# Editing a minibinder against a DsbD N-terminal domain protein

The target was a protein from a Gemmatimonadota bacterium containing the N-terminal domain of the thiol:disulfide interchange protein DsbD.

Target sequence: MRPANACAALALASAVSMLGVGGARFQSERWLLTRFAEHEVAVEIALERDQFGKAWLVGTYTPSRATFHLYGKDLPKSGIHGVARPTLLELVSSTSIRPAGPLVADQPTVDLHVAALESTFPVYPAGAVTLRLPVTLTARDSATAQLSVTYMACSDRTCLAPVIDKRIAVRIPVVAASAP

Starting binder, 75 residues: QADRWDEELARALSDIFAPAFDALGVDPRTIRVRQLGEGVYLVELPDHGVILVDRADPNDPDRAQRFLESLEDLR

A model of the two together, with the target as the first chain:
């Protein structure tokens, strides 16, 4: 039993500085840039910045139905046999942010074998997948960025219409764009 | 283009499943069918989606019903 839960938690409040030290583990800021849904995938794009000034564009892609899945970010853009599209978040242009590294997913893909196609597809497990694109914040003013998203939700037998290179203008907040 | 285009099968599917396609708002002239292998087809419905048809599947004795179920996934 932890002594911090009950009454001793307040006596250990003077040891709160120790929890404060543990609390320095990770602190980040998050700004929602846009949210939409298309072809039964909800998409949320945000800007995140950690306590060290590192920043990411963050896309969360959520299929609305549990029987549908999304495909790995490293799948070829044309898919396999023209089936599937990768899940992507891309920075097309901006005056206030620049790419700082490769796109990274929050989870690995699993292999889905489709016997009829004699092919194996890299899929994210059911549910949401979050992609992070490292960026450098360079502007002191509020500015716009052009983003692009790609995705396609499929079940075992049906793919919904793909979203390919959907261009999205977003506003980068002034606070997030500030650099020392 | 390496795609195999089968206009006869697209027309047949359009005729057979006309009420379902009408309910979806699919223009029958836009339906395309591509053969990927023996007995394996992709049915492309622009702006709606894609359906995999595997007529060689020995465990699916009701292929028409399975196609209707795939159409229902598209709403």

The site centred on target R157 to A161, a stretch running from a loop into a strand, whose backbone paired with the binder's third strand. Target H81, V83, A116 and L117 formed a largely nonpolar patch facing the binder's sheet, while target R65, R157 and T158 offered polar partners to its second helix.

All structures and shifts in binding described here were computed, and none was checked by experiment. Each mutant was built on the current lead, initially the starting binder, and compared with it.

1. R34E+L52F changed an arginine that hydrogen-bonded to the backbone of target H81 and a leucine that lay against target L117 while pairing with the R157 backbone. Predicted affinity was far lower, and no reliable bound arrangement emerged. Either the charge reversal or the bulky ring could have been responsible.

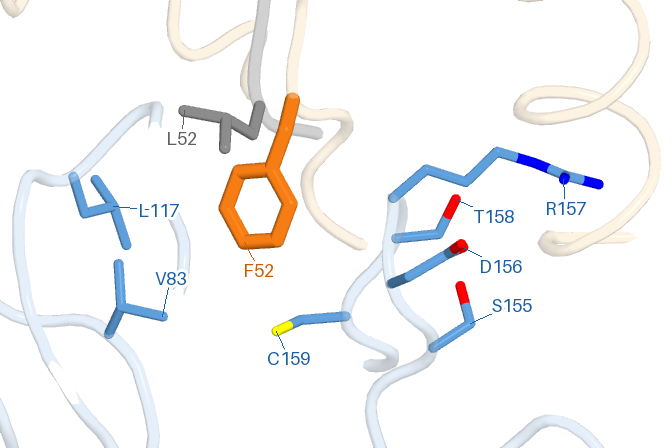
L52F near target V83, L117 and R157, with the old side chain gray, the new one orange and target residues blue. The close-ups each come from a single predicted structure, whose polar contacts are dashed; the text follows the consensus of the predictions, so the two can differ.

2. R34T+E69D replaced the same arginine and shortened a helix glutamate that formed a salt bridge with target R157. This mutant also had much lower predicted affinity and could not be placed with confidence. Both new side chains may have been too short to reach the old partners.

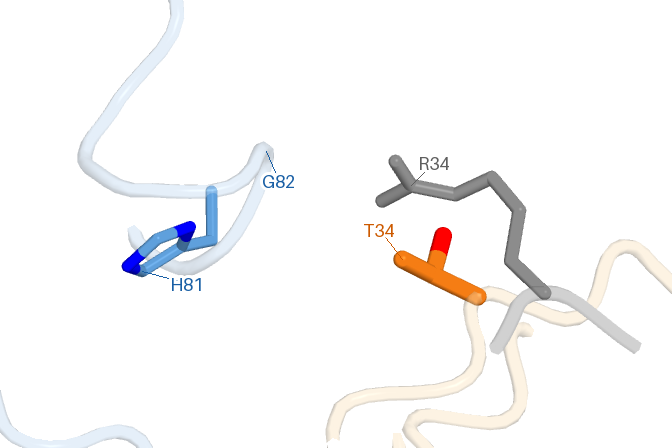
R34T, overlaid on the earlier design's pose, beside target H81 and G82.

3. L52I+D73E altered the third-strand leucine beside target L117 and a helix aspartate that contacted target R65, R157 and T158. Predicted affinity was higher, and the mutant became the current lead. I52 kept the leucine's contacts and added packing against target R157. E73 gave up the salt bridge to R157 but gained a hydrogen bond to target S155, plausibly through its longer reach. Either edit could have supplied the gain.

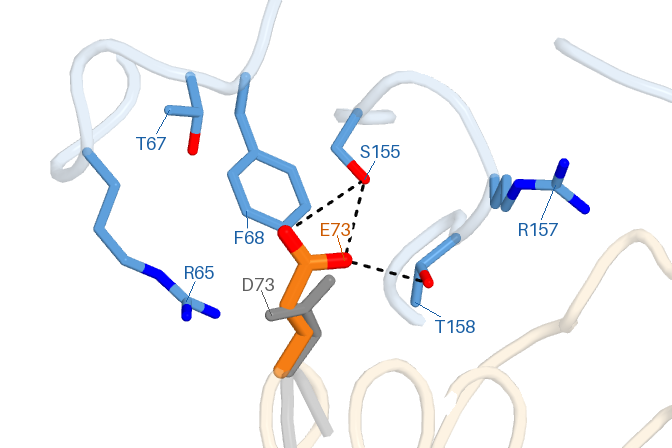
D73E among target R65, S155, R157 and T158.

4. G49E+E73D put a side chain on a third-strand glycine that grazed target C159, L160 and A161, and shortened the glutamate bonded to target S155 and T158. The result was far lower predicted affinity, with no dependable pose. Because the starting binder had accommodated D73, crowding at position 49 seemed the likelier cause.

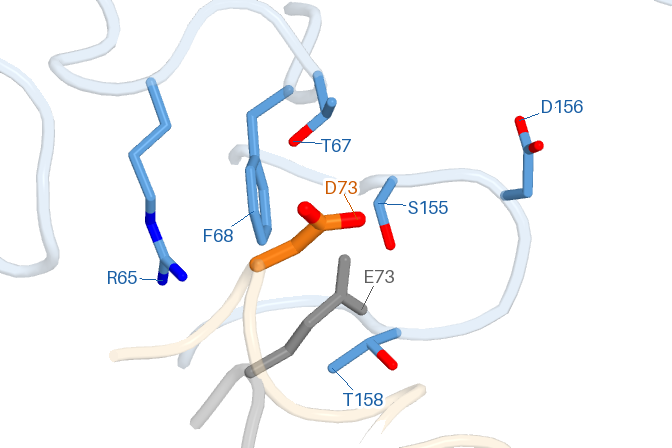
E73D, superimposed on the earlier design's pose, with target R65, S155 and T158.

5. L36V alone trimmed a first-strand leucine that, in the current lead, rested on target H81. Predicted affinity rose, and the edit was kept. V36 only brushed target H81 and L117, so the contacts did not explain the gain. Valine's general preference for strands may have contributed.

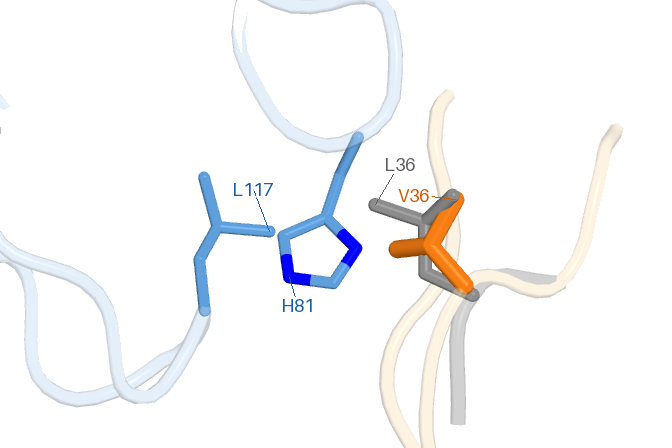
L36V beside target H81 and L117.

6. D47L+E69Q removed two negative charges, one on a loop skimming target H39 and A161, the other at a helix position that by now had no stable partner. Predicted affinity was essentially unchanged, and the current lead stayed. Neither new residue gained a contact, suggesting that these charges mattered little at this stage.

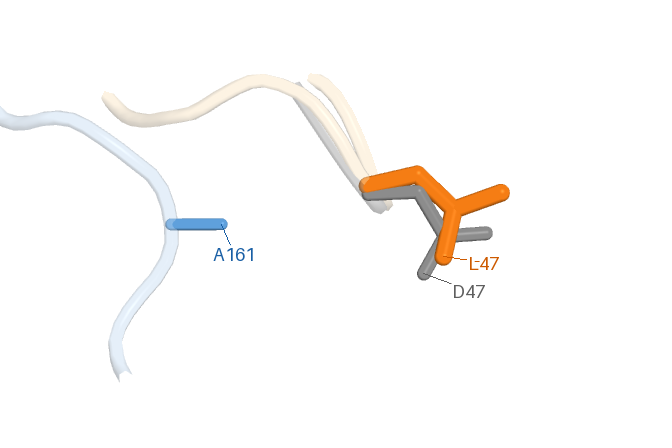
D47L near target A161.

7. V50S+S70D changed a third-strand valine paired with the backbone of target C159 and a helix serine hydrogen-bonded to target T158. With higher predicted affinity, this mutant became the current lead. S50 preserved the pairing, while D70 packed against target R157 and T158 and formed a salt bridge with R157. Elsewhere, binder R34 bonded to the backbone of target G82, and binder V36 met target L117. The new charge pair was a plausible cause, though it was never tested alone.

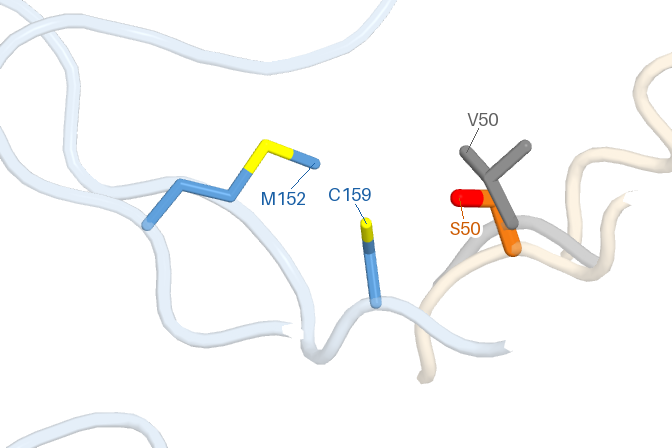
V50S next to target M152 and C159.

8. G49L+R66K replaced the glycine near target C159 to A161 and a helix arginine that lay against target R157 despite their like charges. Predicted affinity fell sharply, and the complex could not be modelled confidently. Both a charged and a nonpolar residue at 49 had now accompanied large losses, hinting at a lack of room, although each came with a second edit.

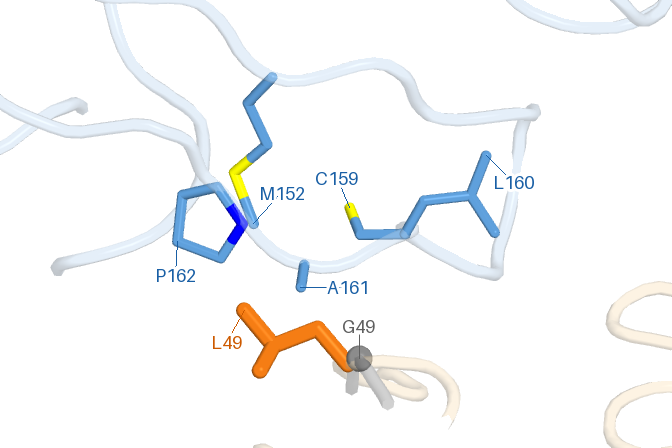
G49L with target M152, C159, L160 and A161.

9. E73K+R75F reversed the charge of the glutamate touching target R65, F68, S155 and T158, and replaced the terminal arginine, which lightly contacted target E40 and R65. Predicted affinity stayed about level, and neither edit was kept. K73 retained the backbone hydrogen bond to R65 and the packing on T158 but lost the other contacts, while F75 found no lasting partner. The glutamate's hydrogen bonds to S155 and T158 therefore appeared dispensable.

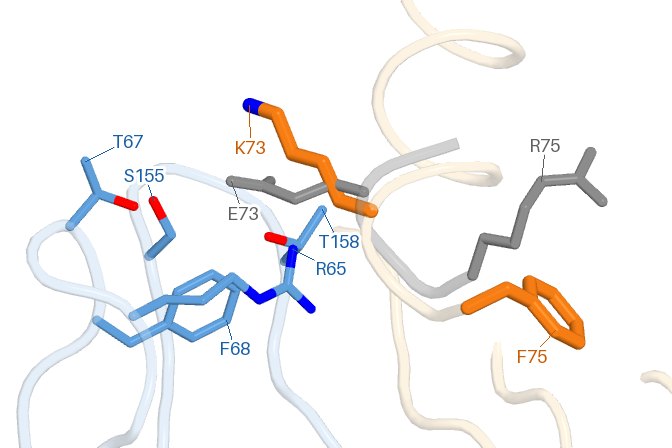
E73K+R75F near target R65, F68, S155 and T158.

10. R34K+H48R exchanged the arginine bonded to the backbone of target G82 and a third-strand histidine at the fringe of target C159 to A161. There was little change in predicted affinity, so the current lead stood. K34 made no stable contact, whereas R48 paired backbone to backbone with target A161. The loss and the gain may have cancelled.

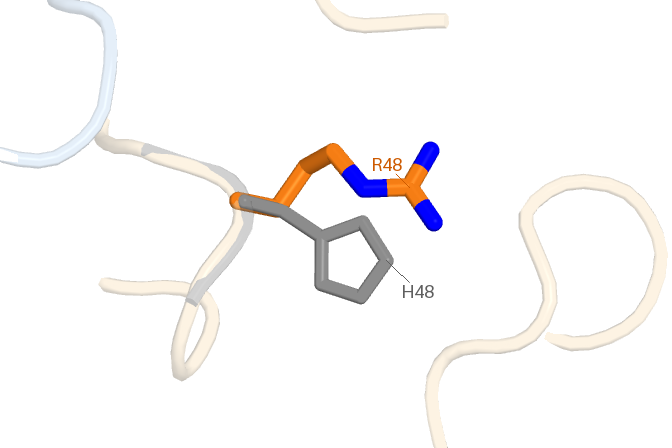
H48R, with no target residue near enough to be drawn.

11. L74S+R75W edited the binder's last two residues, which loosely touched target T158 to L160 and target E40 and R65, respectively. Predicted affinity was much lower, and no convincing pose was found. Since an aromatic residue at 75 had been tolerated in mutant 9, losing the nonpolar, helix-favoring leucine was the stronger suspect, though tryptophan's extra bulk could also have mattered.

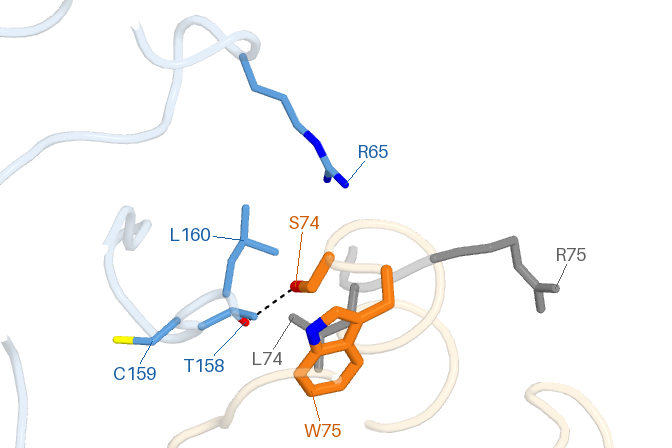
L74S+R75W beside target R65, T158, C159 and L160.

12. S50T+I52Y changed the two residues paired with the backbones of target C159 and R157, the isoleucine also leaning on R157. Predicted affinity dropped steeply. Yet both pairings survived, and Y52 touched target L117, R157, T158 and C159. Target L117 now met binder V40 in place of V36, so the ring may have disturbed the surrounding fit even as it added contacts.

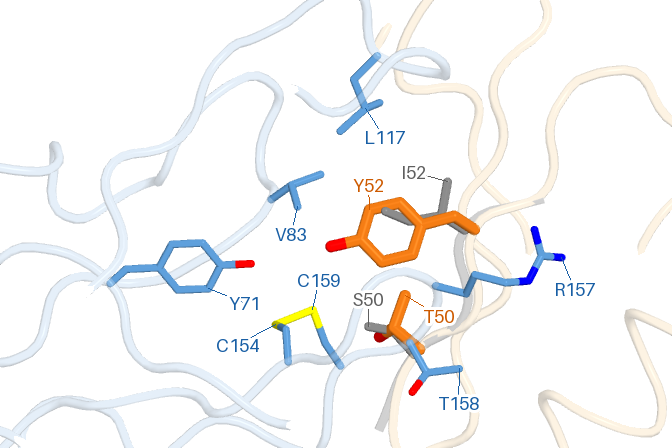
S50T+I52Y among target V83, L117, R157, T158 and C159.

13. V36D+I52E introduced acids where valine had rested on target L117 and isoleucine on target R157. Far lower predicted affinity followed, without a trustworthy pose. Although R157 offered a positive charge nearby, stripping water from carboxylates beside the nonpolar patch probably cost too much.

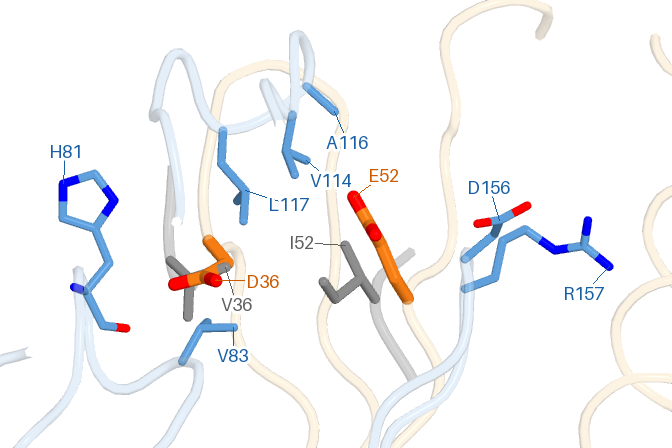
V36D+I52E near target H81, V83, L117 and R157.

14. G37I+L68R changed a first-strand glycine and a second-helix leucine, neither in steady contact with the target. Predicted affinity was higher, making this the current lead. I37 packed against target H81, L117 and E118, while R68 still had no partner. Binder V36 eased away from L117, and binder R75 gained a backbone hydrogen bond to target R65. The added nonpolar surface at 37 was the likeliest explanation, although an indirect effect of R68 remained possible.

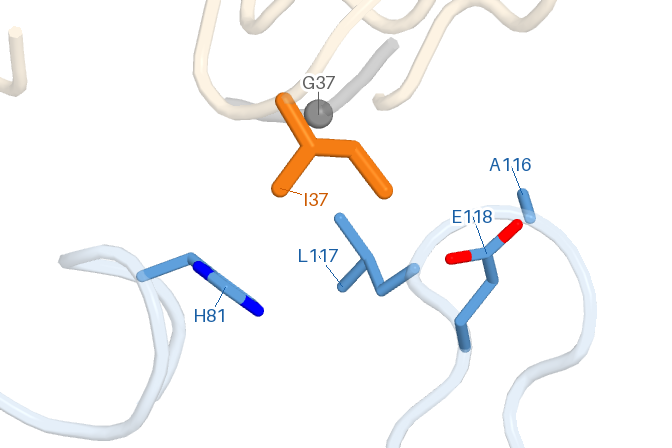
G37I with target H81, A116, L117 and E118.

15. V40L+S50A enlarged a second-strand valine lying on target A116 and removed the hydroxyl from the serine paired with target C159. Predicted affinity came out far lower. A50 kept the pairing and L40 additionally reached target L117, but binder I37 lost its packing on target E118, as did binder D54 on A116. The longer leucine may have displaced its neighbors.

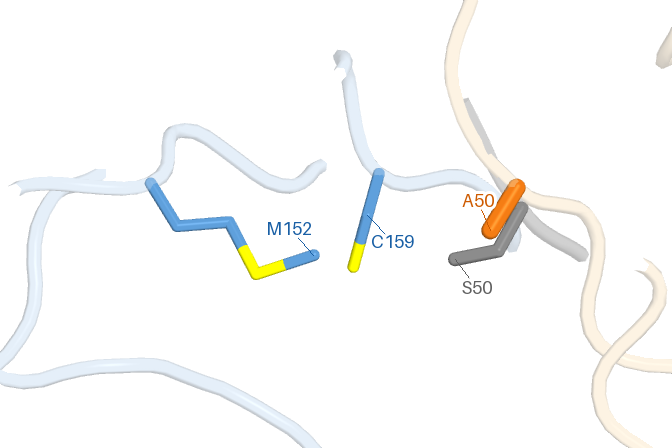
S50A beside target M152 and C159.

16. R34L+V36Y replaced the arginine bonded to target G82 and the valine that grazed target H81 and L117. Predicted affinity was much lower, and the current lead was retained. L34 had no stable contact. Y36 lay against target H81, V83 and L117 and hydrogen-bonded to target S119, but binder I37 lost its hold on H81 and L117. Competition for that patch, the missing arginine, or both could have explained the loss.

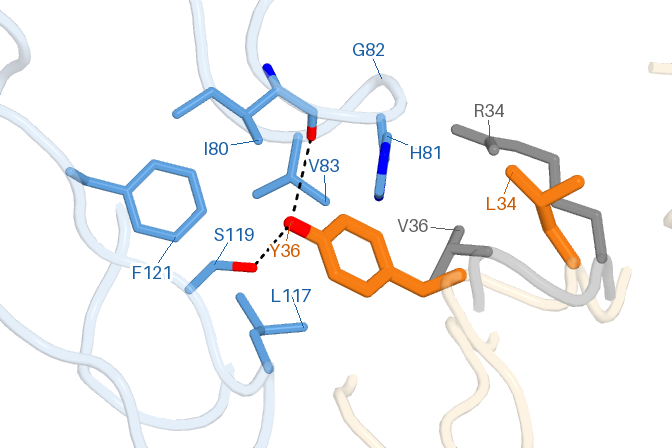
R34L+V36Y among target H81, G82, V83, L117 and S119.

The best design overall was mutant 14, which carried L36V+G37I+V50S+L52I+L68R+S70D+D73E. Its predicted affinity was far higher than that of the starting binder, and its interface was modelled with confidence.

Final sequence: QADRWDEELARALSDIFAPAFDALGVDPRTIRVRQVIEGVYLVELPDHGSIIVDRADPNDPDRAQRFREDLEELR

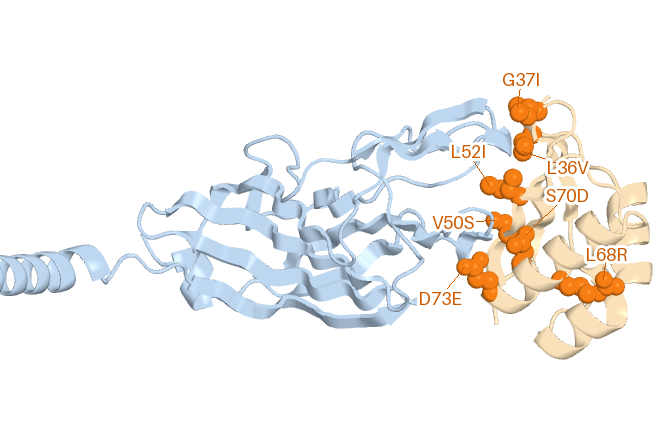
The whole final complex, with the target pale blue, the binder pale orange and side chains that differ from the start as orange spheres.

Taken together, the predictions favored a binder whose positions 50 and 52 paired with the backbones of target C159 and R157, using serine at 50 and the compact, nonpolar isoleucine at 52, with glycine retained at 49. Aliphatic side chains covered the nonpolar patch: binder I37 on target H81 and L117, V40 on target A116 and L42 on target V83, with a small valine at 36. A long, basic residue suited binder position 34, where arginine reached the backbone of target G82.

On the binder's helix, the predictions favored aspartate at 70 opposite target R157 and leucine at 74 against target T158. Glutamate at 73 bonded to target S155 and T158, although its charge appeared optional.

The changes to avoid, inferred from paired edits, were aromatic or acidic residues at binder positions 36 and 52, added bulk at 40 or 49, and loss of the basic residue at 34 or the leucine at 74. Larger side chains accompanied lower predicted affinity when their new contacts came at a neighbor's expense.